The target is an SMI1/KNR4 family protein from an unclassified Lactobacillus, possibly just one domain of it. Its binding site spans helices, loops and a strand, with exposed hydrophobic side chains among charged ones. All structures and outcomes here were predicted by computation, and none was measured.

Target sequence: MIEFVHLKINPSFDNKYVFAECFFQFGDVVIGDPDVRVLADSLKLSFDDAILRLNHQDNIFCNEENLVNQLSILSEDVLKNTVLPTCIESFDGDIGFFIYYNKQEFLVIKAWGTEDFMFIQMSKADYLKQLEQAVKEL

Starting binder, a 93-residue minibinder: SPRRADLREVLRIVASKIRLDEAYIRQLEAAIRAARARARSSGDAEAAASTRESIEQLQRQLDRARENLRYHRRLFDEVLAELREVEAEERRQ

Predicted structure:
């Protein structure tokens, strides 16, 4: 199990506002911008939305022959299909999808400004559990 | 002052969030228009039904995004008013 959510929470001087900095790290790969500061409540909404999208998605089954086509189809409706937090500066422009490839679950991510998808072997259940844990901390 | 600096930072963050909310809403509206056009032109009943389900999901996302935008706009106004009070108090001192 990869523990990938990195979350830093800092209250304002008078404790009235709560700031957050967040990124995902999968080995050497960082998704999101660790230097971006947002409001914790806004980040929580983005995580809640990602959890809702993932819970309502059908399984996507890929093989070597249809992989490029399936990623293209997912990318046409990225707003519907992405499992990354949306509408938050921390992850702005980053997209990701869950697929089954060769009977294994993969999180397939494209960071903003890159050309290629990265494949991370991870279960949906593990990904959801870590997002839900982050929401509890926010 | 630390409180004034924090309020300025919150305003910057909320302004950025509002811009993201507005762009996201535009993208969702465009995606829904495109999906509706695909549903009207589809000759395959199963594909058309699948597209309509996608439209329903996108519409739910749009409704949530509009609610979030209203919330952040209100928050911006509240924080701005608070900042103005702090600035006025500091000028009197």
């Amino acid at each position: 199990m990869i523990e990938f959510v990195h979350l830093k929470i800092n209250p304002s001087f008078d404790n009235k506002y709560v700031f957050a900095e967040c990124f995902f790290q999968f080995g050497d790969v960082v998704i999101g911008d660790p230097d971006v500061r947002v409001l914790a409540d806004s980040l929580k909404l983005s995580f809640d939305d990602a959890i809702l999208r993932l819970n309502h998605q059908d399984n996507i089954f890929c093989n070597e022959e249809n992989l490029v086509n399936q990623l293209s189809i997912l990318s046409e409706d990225v707003l519907k299909n992405t499992v990354l937090p949306t509408c938050i500066e921390s992850f702005d422009g980053d997209i990701g999808f869950f697929i089954y490839y060769n009977k294994q679950e993969f999180l397939v991510i494209k960071a903003w400004g890159t050309e290629d998808f990265m494949f991370i072997q991870m279960s949906k259940a593990d990904y959801l559990k870590q997002l839900e844990q982050a929401v509890k901390e926010l | 002052s630390p409180r004034r600096a924090d309020l300025r930072e919150v305003l910057r963050i909320v302004a950025s969030k509002i811009r993201l909310d507005e762009a996201y809403i535009r993208q969702l509206e465009a995606a829904i228009r495109a999906a509706r056009a695909r549903a009207r032109s589809s000759g395959d009943a199963e594909a058309a039904a699948s597209t309509r389900e996608s439209i329903e999901q996108l519409q739910r996302q749009l409704d949530r995004a509009r609610e979030n935008l209203r919330y952040h706009r209100r928050l911006f106004d509240e924080v701005l008013a608070e900042l103005r009070e702090v600035e006025a108090e500091e000028r009197r001192q």

The binder's first helix ran from target F13, over Y17, F19 and L39, to C87 and L79. Its second helix reached target K80, D49, S42 and K16. Each design made changes to the incumbent, the best binder so far.

## Design 1: positions 3, 24, 71 and 82

R3→G, Y24→W, Y71→W and E82→P left the modelled interaction about the same. Tryptophan 24 covered target L79, T86 and C87 as tyrosine had, and tryptophan 71 settled against target D41. The salt bridges from binder R3 to target D14 and binder E82 to target K16 vanished, so either they mattered little or other changes compensated.

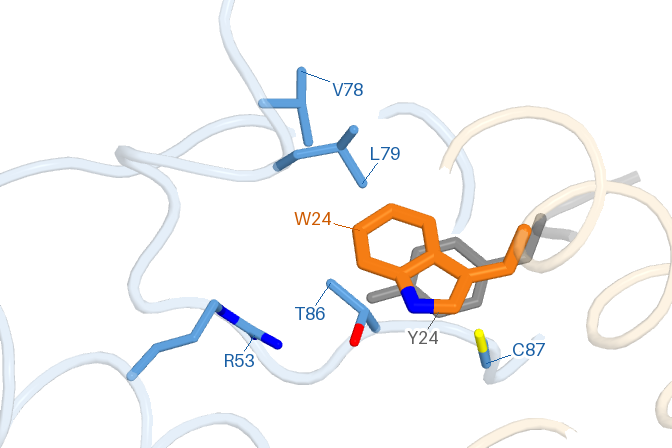
Y24→W beside target L79, T86 and C87, with the old side chain gray, the new one orange and target residues blue. Each close-up shows one of several predicted models, with close polar atoms joined by dashes; a bond that most other predictions lack is treated as absent in the text.

## Design 2: positions 10, 17, 27 and 57

With V10→F, K17→R, Q27→L and Q57→E, the modelled interaction held steady. Phenylalanine kept valine's target partners, Y17, F19 and L39. Arginine added hydrogen bonds to target S46 and the S42 backbone, leucine leaned on target L79, and glutamate left target K80 for H56. The extra contacts brought no net benefit.

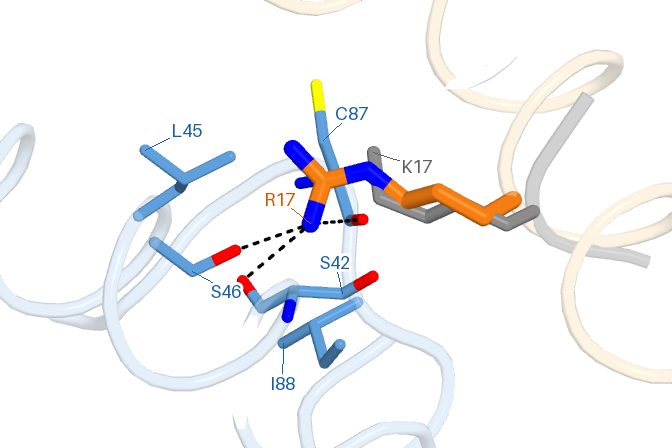
K17→R among target S42, S46, C87 and I88.

## Design 3: positions 28 and 68

L28→M and N68→T made no real difference to the modelled interaction. Methionine replaced leucine against target L79, one flexible hydrophobic group serving much like the other. Threonine gave up only a glancing contact with target L45 and D49.

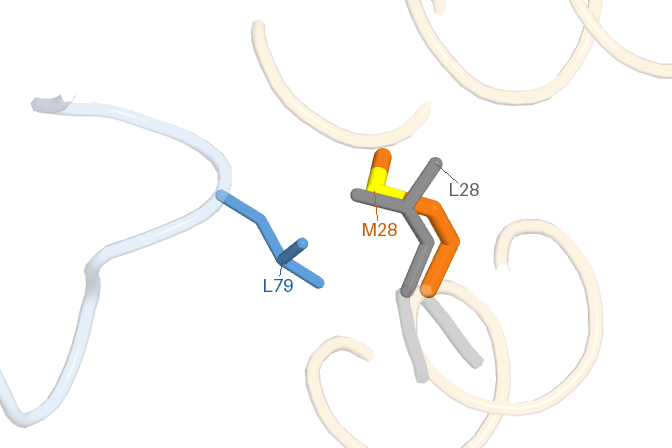
L28→M next to target L79.

## Design 4: positions 38 and 57

After R38→I and Q57→K, the modelled interaction was essentially unchanged. Position 38 lay away from the target. Lysine 57 lost glutamine's hydrogen bond to the target K80 backbone and merely grazed H56, again suggesting that this bond was dispensable.

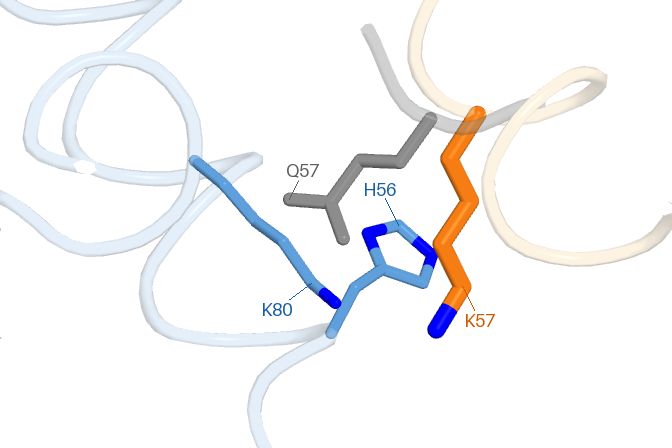
Q57→K near target H56 and K80.

## Design 5: positions 2 and 79

P2→F and V79→M weakened the modelled interaction. Both larger side chains kept their target partners, F13 and Y17 respectively, while binder E82 stopped packing against target K16. Extra bulk may have unsettled this end of the interface, but the contacts explain little.

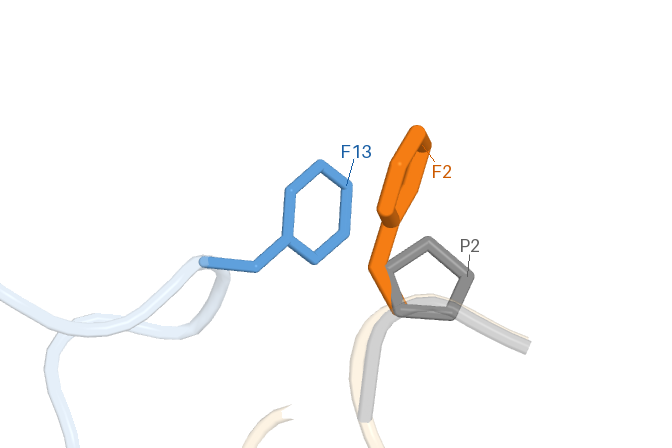
P2→F beside target F13.

## Design 6: positions 7, 27, 58 and 75

The changes L7→W, Q27→L, L58→M and L75→K made the modelled interaction much weaker. Tryptophan extended from target Y17 to K16 and hydrogen-bonded to D14. Leucine 27 only brushed target L79, and methionine 58 lost target K80. Lysine 75, replacing a leucine that skimmed target L39, formed a salt bridge with target D41 and lay against Y17. Crowding or a charge beside the hydrophobic patch could have outweighed the new bonds, though no change was isolated.

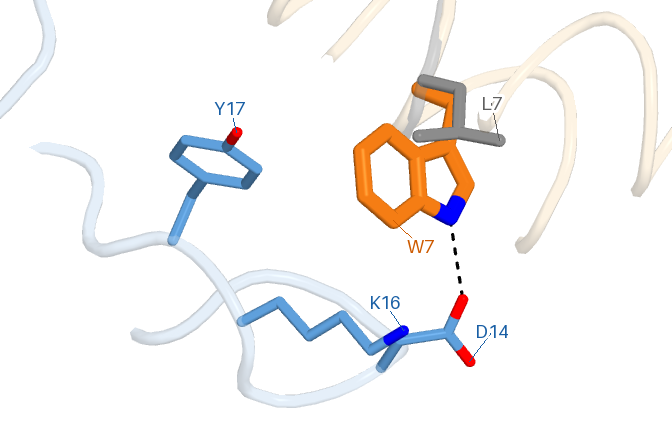
L7→W with target D14, K16 and Y17.

## Design 7: positions 14 and 38

V14→P and R38→K gave a far weaker modelled interaction. Position 38 still made no steady contact, and proline touched target L39 as lightly as valine had. Proline is the likelier culprit, because it breaks backbone hydrogen bonding within a helix. Nearby, binder I13 lost target R37 and binder K17 lost target S42, consistent with a distorted first helix.

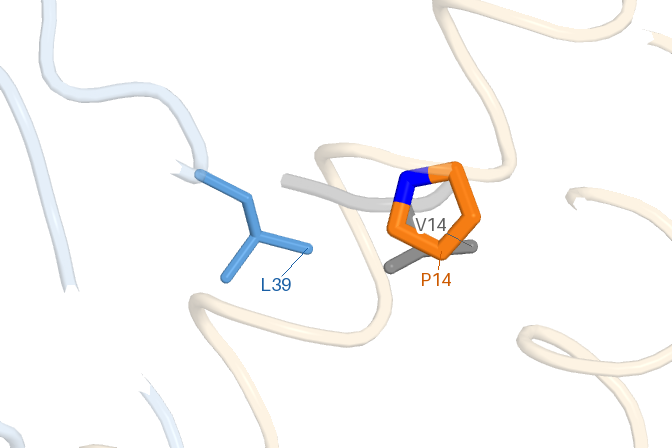
V14→P near target L39.

## Design 8: positions 20 and 38

L20→F with R38→Q left the modelled interaction roughly level. Phenylalanine retained leucine's hold on target C87, I88 and E89 and reached D92, so this loop apparently had room for a ring without rewarding it. Position 38 remained out of contact.

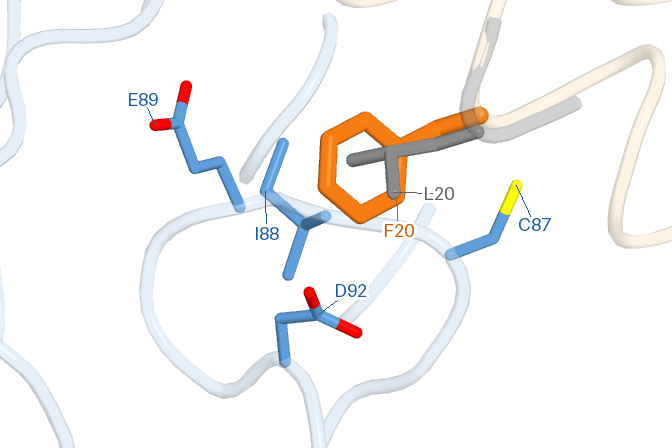
L20→F against target C87, I88, E89 and D92.

## Design 9: positions 24 and 61

Y24→Q and Q61→Y strengthened the modelled interaction, and this design became the incumbent. Glutamine 24 kept only target C87, releasing L79 and T86. At position 61, where glutamine had hardly reached the target, tyrosine packed against L52, R53 and K80. An aromatic ring suits leucine and the long aliphatic stems of basic residues, making this the plausible gain, although the two changes were never separated.

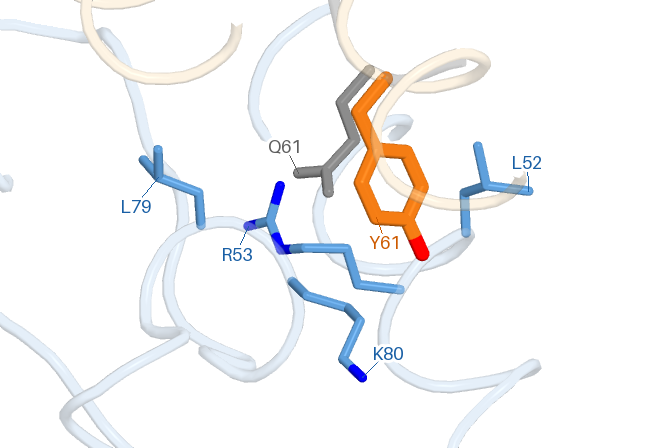
Q61→Y among target L52, R53, L79 and K80.

## Design 10: positions 14 and 60

Against the new incumbent, V14→A and R60→A had no clear effect on the modelled interaction. The alanines shed faint contacts with target L39 and H56 respectively. Tolerance of alanine at position 14 suggests that proline's problem had been the backbone rather than the loss of valine.

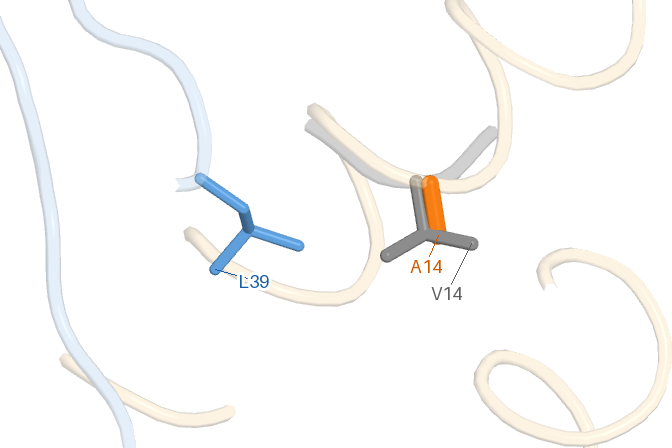
V14→A near target L39.

## Design 11: positions 10 and 64

The modelled interaction stayed about where it was with V10→I and R64→Q. Isoleucine occupied the same patch of target Y17, F19 and L39. Glutamine gave up arginine's salt bridge with target D49, while binder E9 gained one with target R37, so gains and losses may have cancelled.

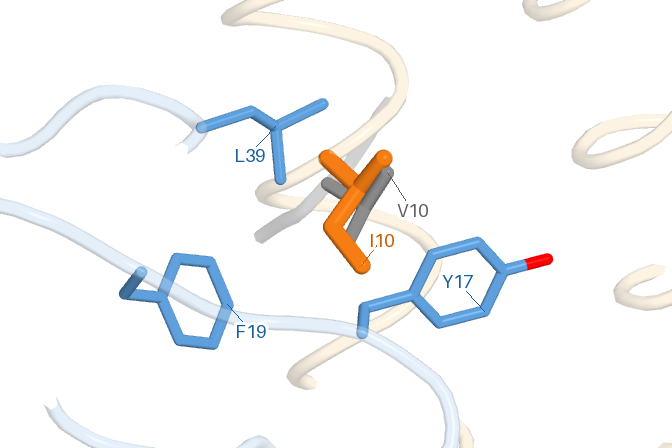
V10→I on target Y17, F19 and L39.

## Design 12: positions 20, 54, 61 and 82

L20→N, S54→T, Y61→H and E82→L sharply weakened the modelled interaction. Small, polar asparagine scarcely reached the target C87–E89 loop that leucine had covered. Histidine kept target L52 and R53 but lost K80, to which threonine preserved serine's hydrogen bond. Leucine 82 forfeited the bonds to target K16 and Y17. Thinning three contact areas together probably explains the drop.

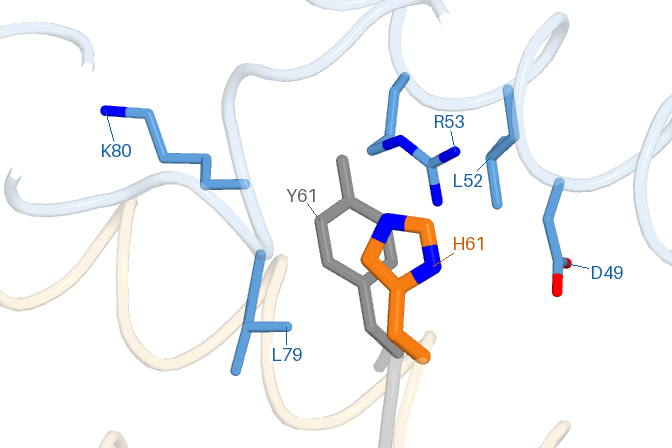
Y61→H with target L52, R53 and K80.

## Design 13: positions 2, 20, 21 and 82

With P2→I, L20→I, D21→I and E82→Y, the modelled interaction got weaker. Isoleucine 2 stayed on target F13, but isoleucine 20 held only C87 of leucine's three target partners, and isoleucine 21 hardly met C87. Tyrosine traded the salt bridge with target K16 for a hydrogen bond to D14, which lost its bridge to binder R3. Reduced loop coverage may have contributed.

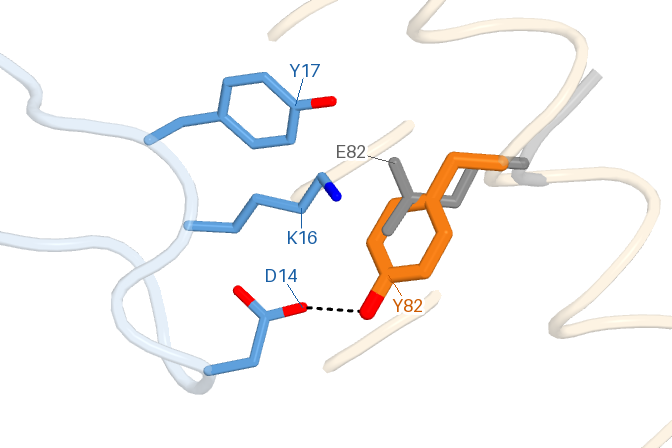
E82→Y beside target D14, K16 and Y17.

## Design 14: positions 10, 16, 60 and 77

V10→I, S16→T, R60→E and D77→A produced a stronger modelled interaction, and all four were carried into a new incumbent. Isoleucine stayed on target Y17, F19 and L39, and threonine rested on target E89, which serine had only grazed. Glutamate packed against target L52 and hydrogen-bonded to H56, improving on arginine's faint contact. Alanine 77 lay off the interface, where it may have favored the helix. V10→I had not helped alongside R64→Q, and no single change can claim this gain.

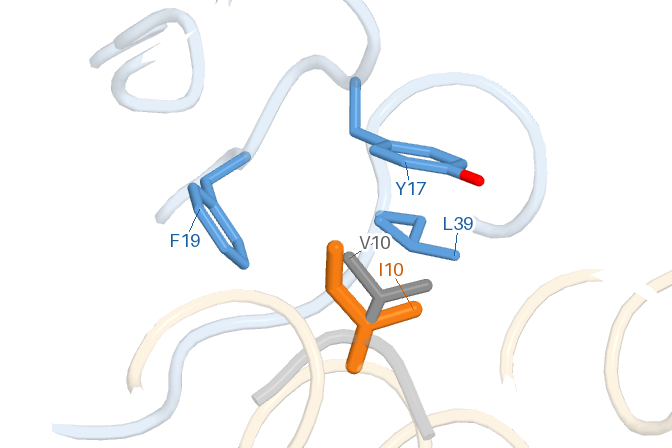
V10→I against target Y17, F19 and L39.

## Design 15: positions 9, 20, 21 and 82

E9→M, L20→Y, D21→Y and E82→K led to a weaker modelled interaction. Methionine exchanged the salt bridge with target R37 for packing on R37 and F19. Tyrosine 20 spread along the target loop and hydrogen-bonded to D92, while tyrosine 21 met target C87. Lysine 82 lost contact, perhaps repelled by target K16, and binder R3 let go of target D14. The added packing apparently could not offset the lost charge pairs.

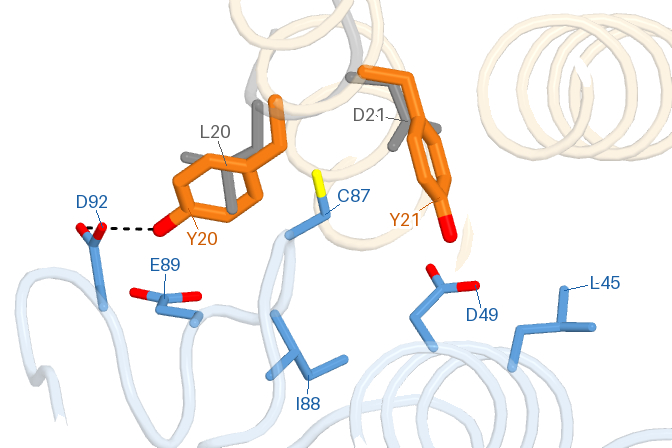
L20→Y and D21→Y near target C87, I88, E89 and D92.

## Design 16: positions 28 and 64

L28→Y and R64→A barely moved the modelled interaction. Tyrosine stayed on target L79 and added a hydrogen bond to its backbone. Alanine removed the salt bridge with target D49, the second time that pairing had gone without a net cost.

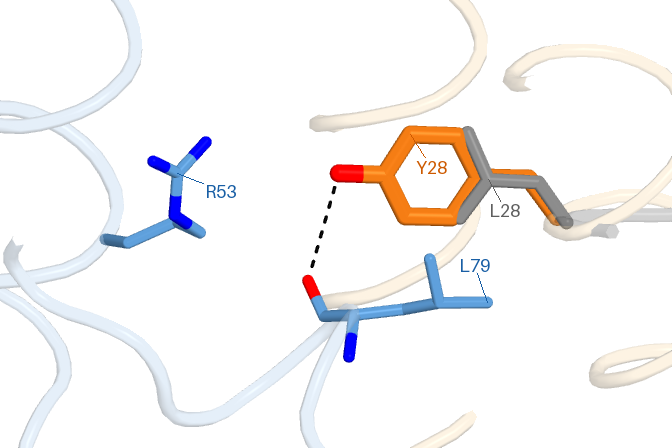
L28→Y near target R53 and L79.

## Design 17: positions 60 and 64

Following E60→L and R64→K, the modelled interaction was much as before. Leucine packed on target L52 and H56 without glutamate's hydrogen bond, suggesting that covering this surface was enough. Lysine maintained the bridge to target D49, touched L52 and hydrogen-bonded to the L45 backbone.

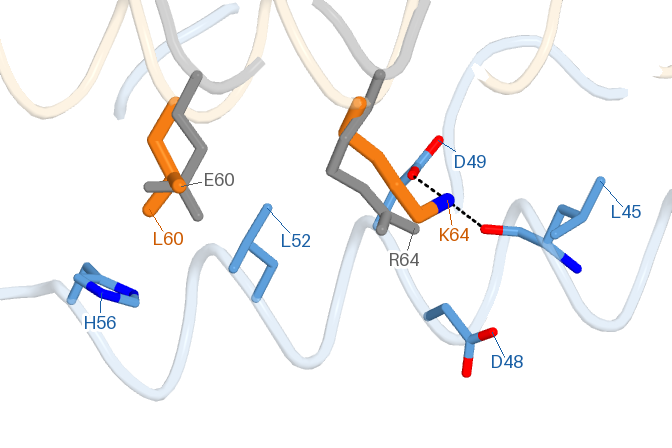
R64→K and E60→L with target L45, D49, L52 and H56.

## Design 18: positions 16, 17, 37 and 68

T16→S, K17→A, A37→E and N68→H left the modelled interaction comparable to the incumbent's. Serine loosened from target E89, alanine abandoned target S42 and C87, and position 37 stayed clear of the target. Histidine kept asparagine's hydrogen bond to target D49 and added packing on L45, possibly compensating for the lysine.

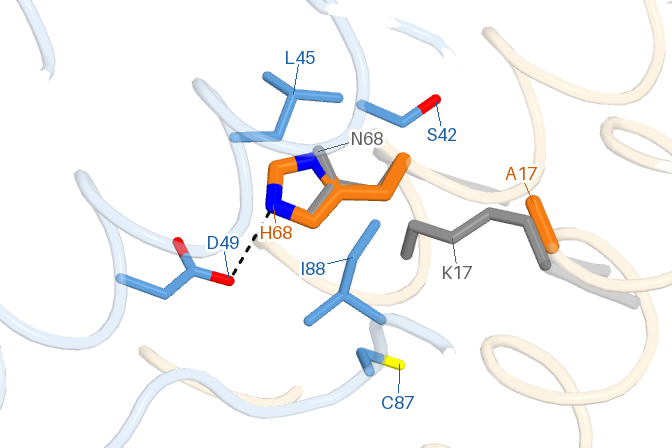
N68→H and K17→A near target S42, L45, D49 and C87.

## The best design and what the target favors

Design 14 was best overall, with a confidently predicted interface and a stronger modelled interaction than the start. It carried V10→I, S16→T, Y24→Q, R60→E, Q61→Y and D77→A.

Final sequence: SPRRADLREILRIVATKIRLDEAQIRQLEAAIRAARARARSSGDAEAAASTRESIEQLQEYLDRARENLRYHRRLFAEVLAELREVEAEERRQ

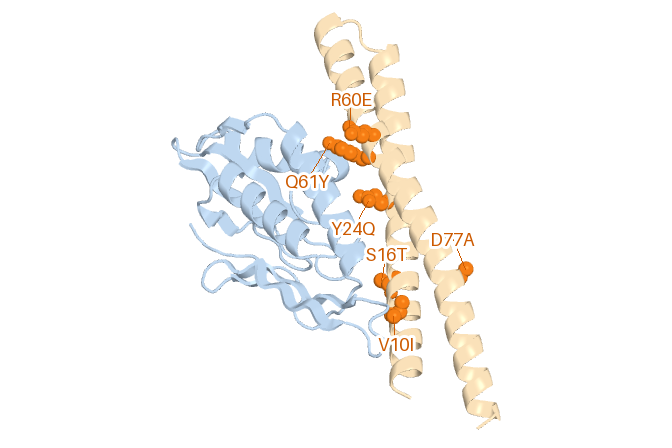
The final complex, with the target pale blue, the binder pale orange and side chains that differ from the start as orange spheres.

The predictions favor an unbroken first helix with hydrophobic side chains at binder positions 10 and 13, over target Y17, F19, V38 and L39. Leucine or phenylalanine suited position 20 against target C87 and I88, whereas asparagine, isoleucine and tyrosine appeared only in weaker designs. On the second helix, they favor tyrosine at 61 against target L52, R53 and K80, beside glutamate or leucine at 60 to cover L52 and H56.

Polar contacts were more negotiable, with binder positions 17, 57 and 64 accepting quite different side chains. Glutamate at 82, paired with target K16, remains the prudent choice, since three of its four replacements came in designs predicted to be weaker. The predictions argue against proline at 14 and, less certainly because the changes came in groups, against extra bulk at 2, 7 and 79 or lysine at 75.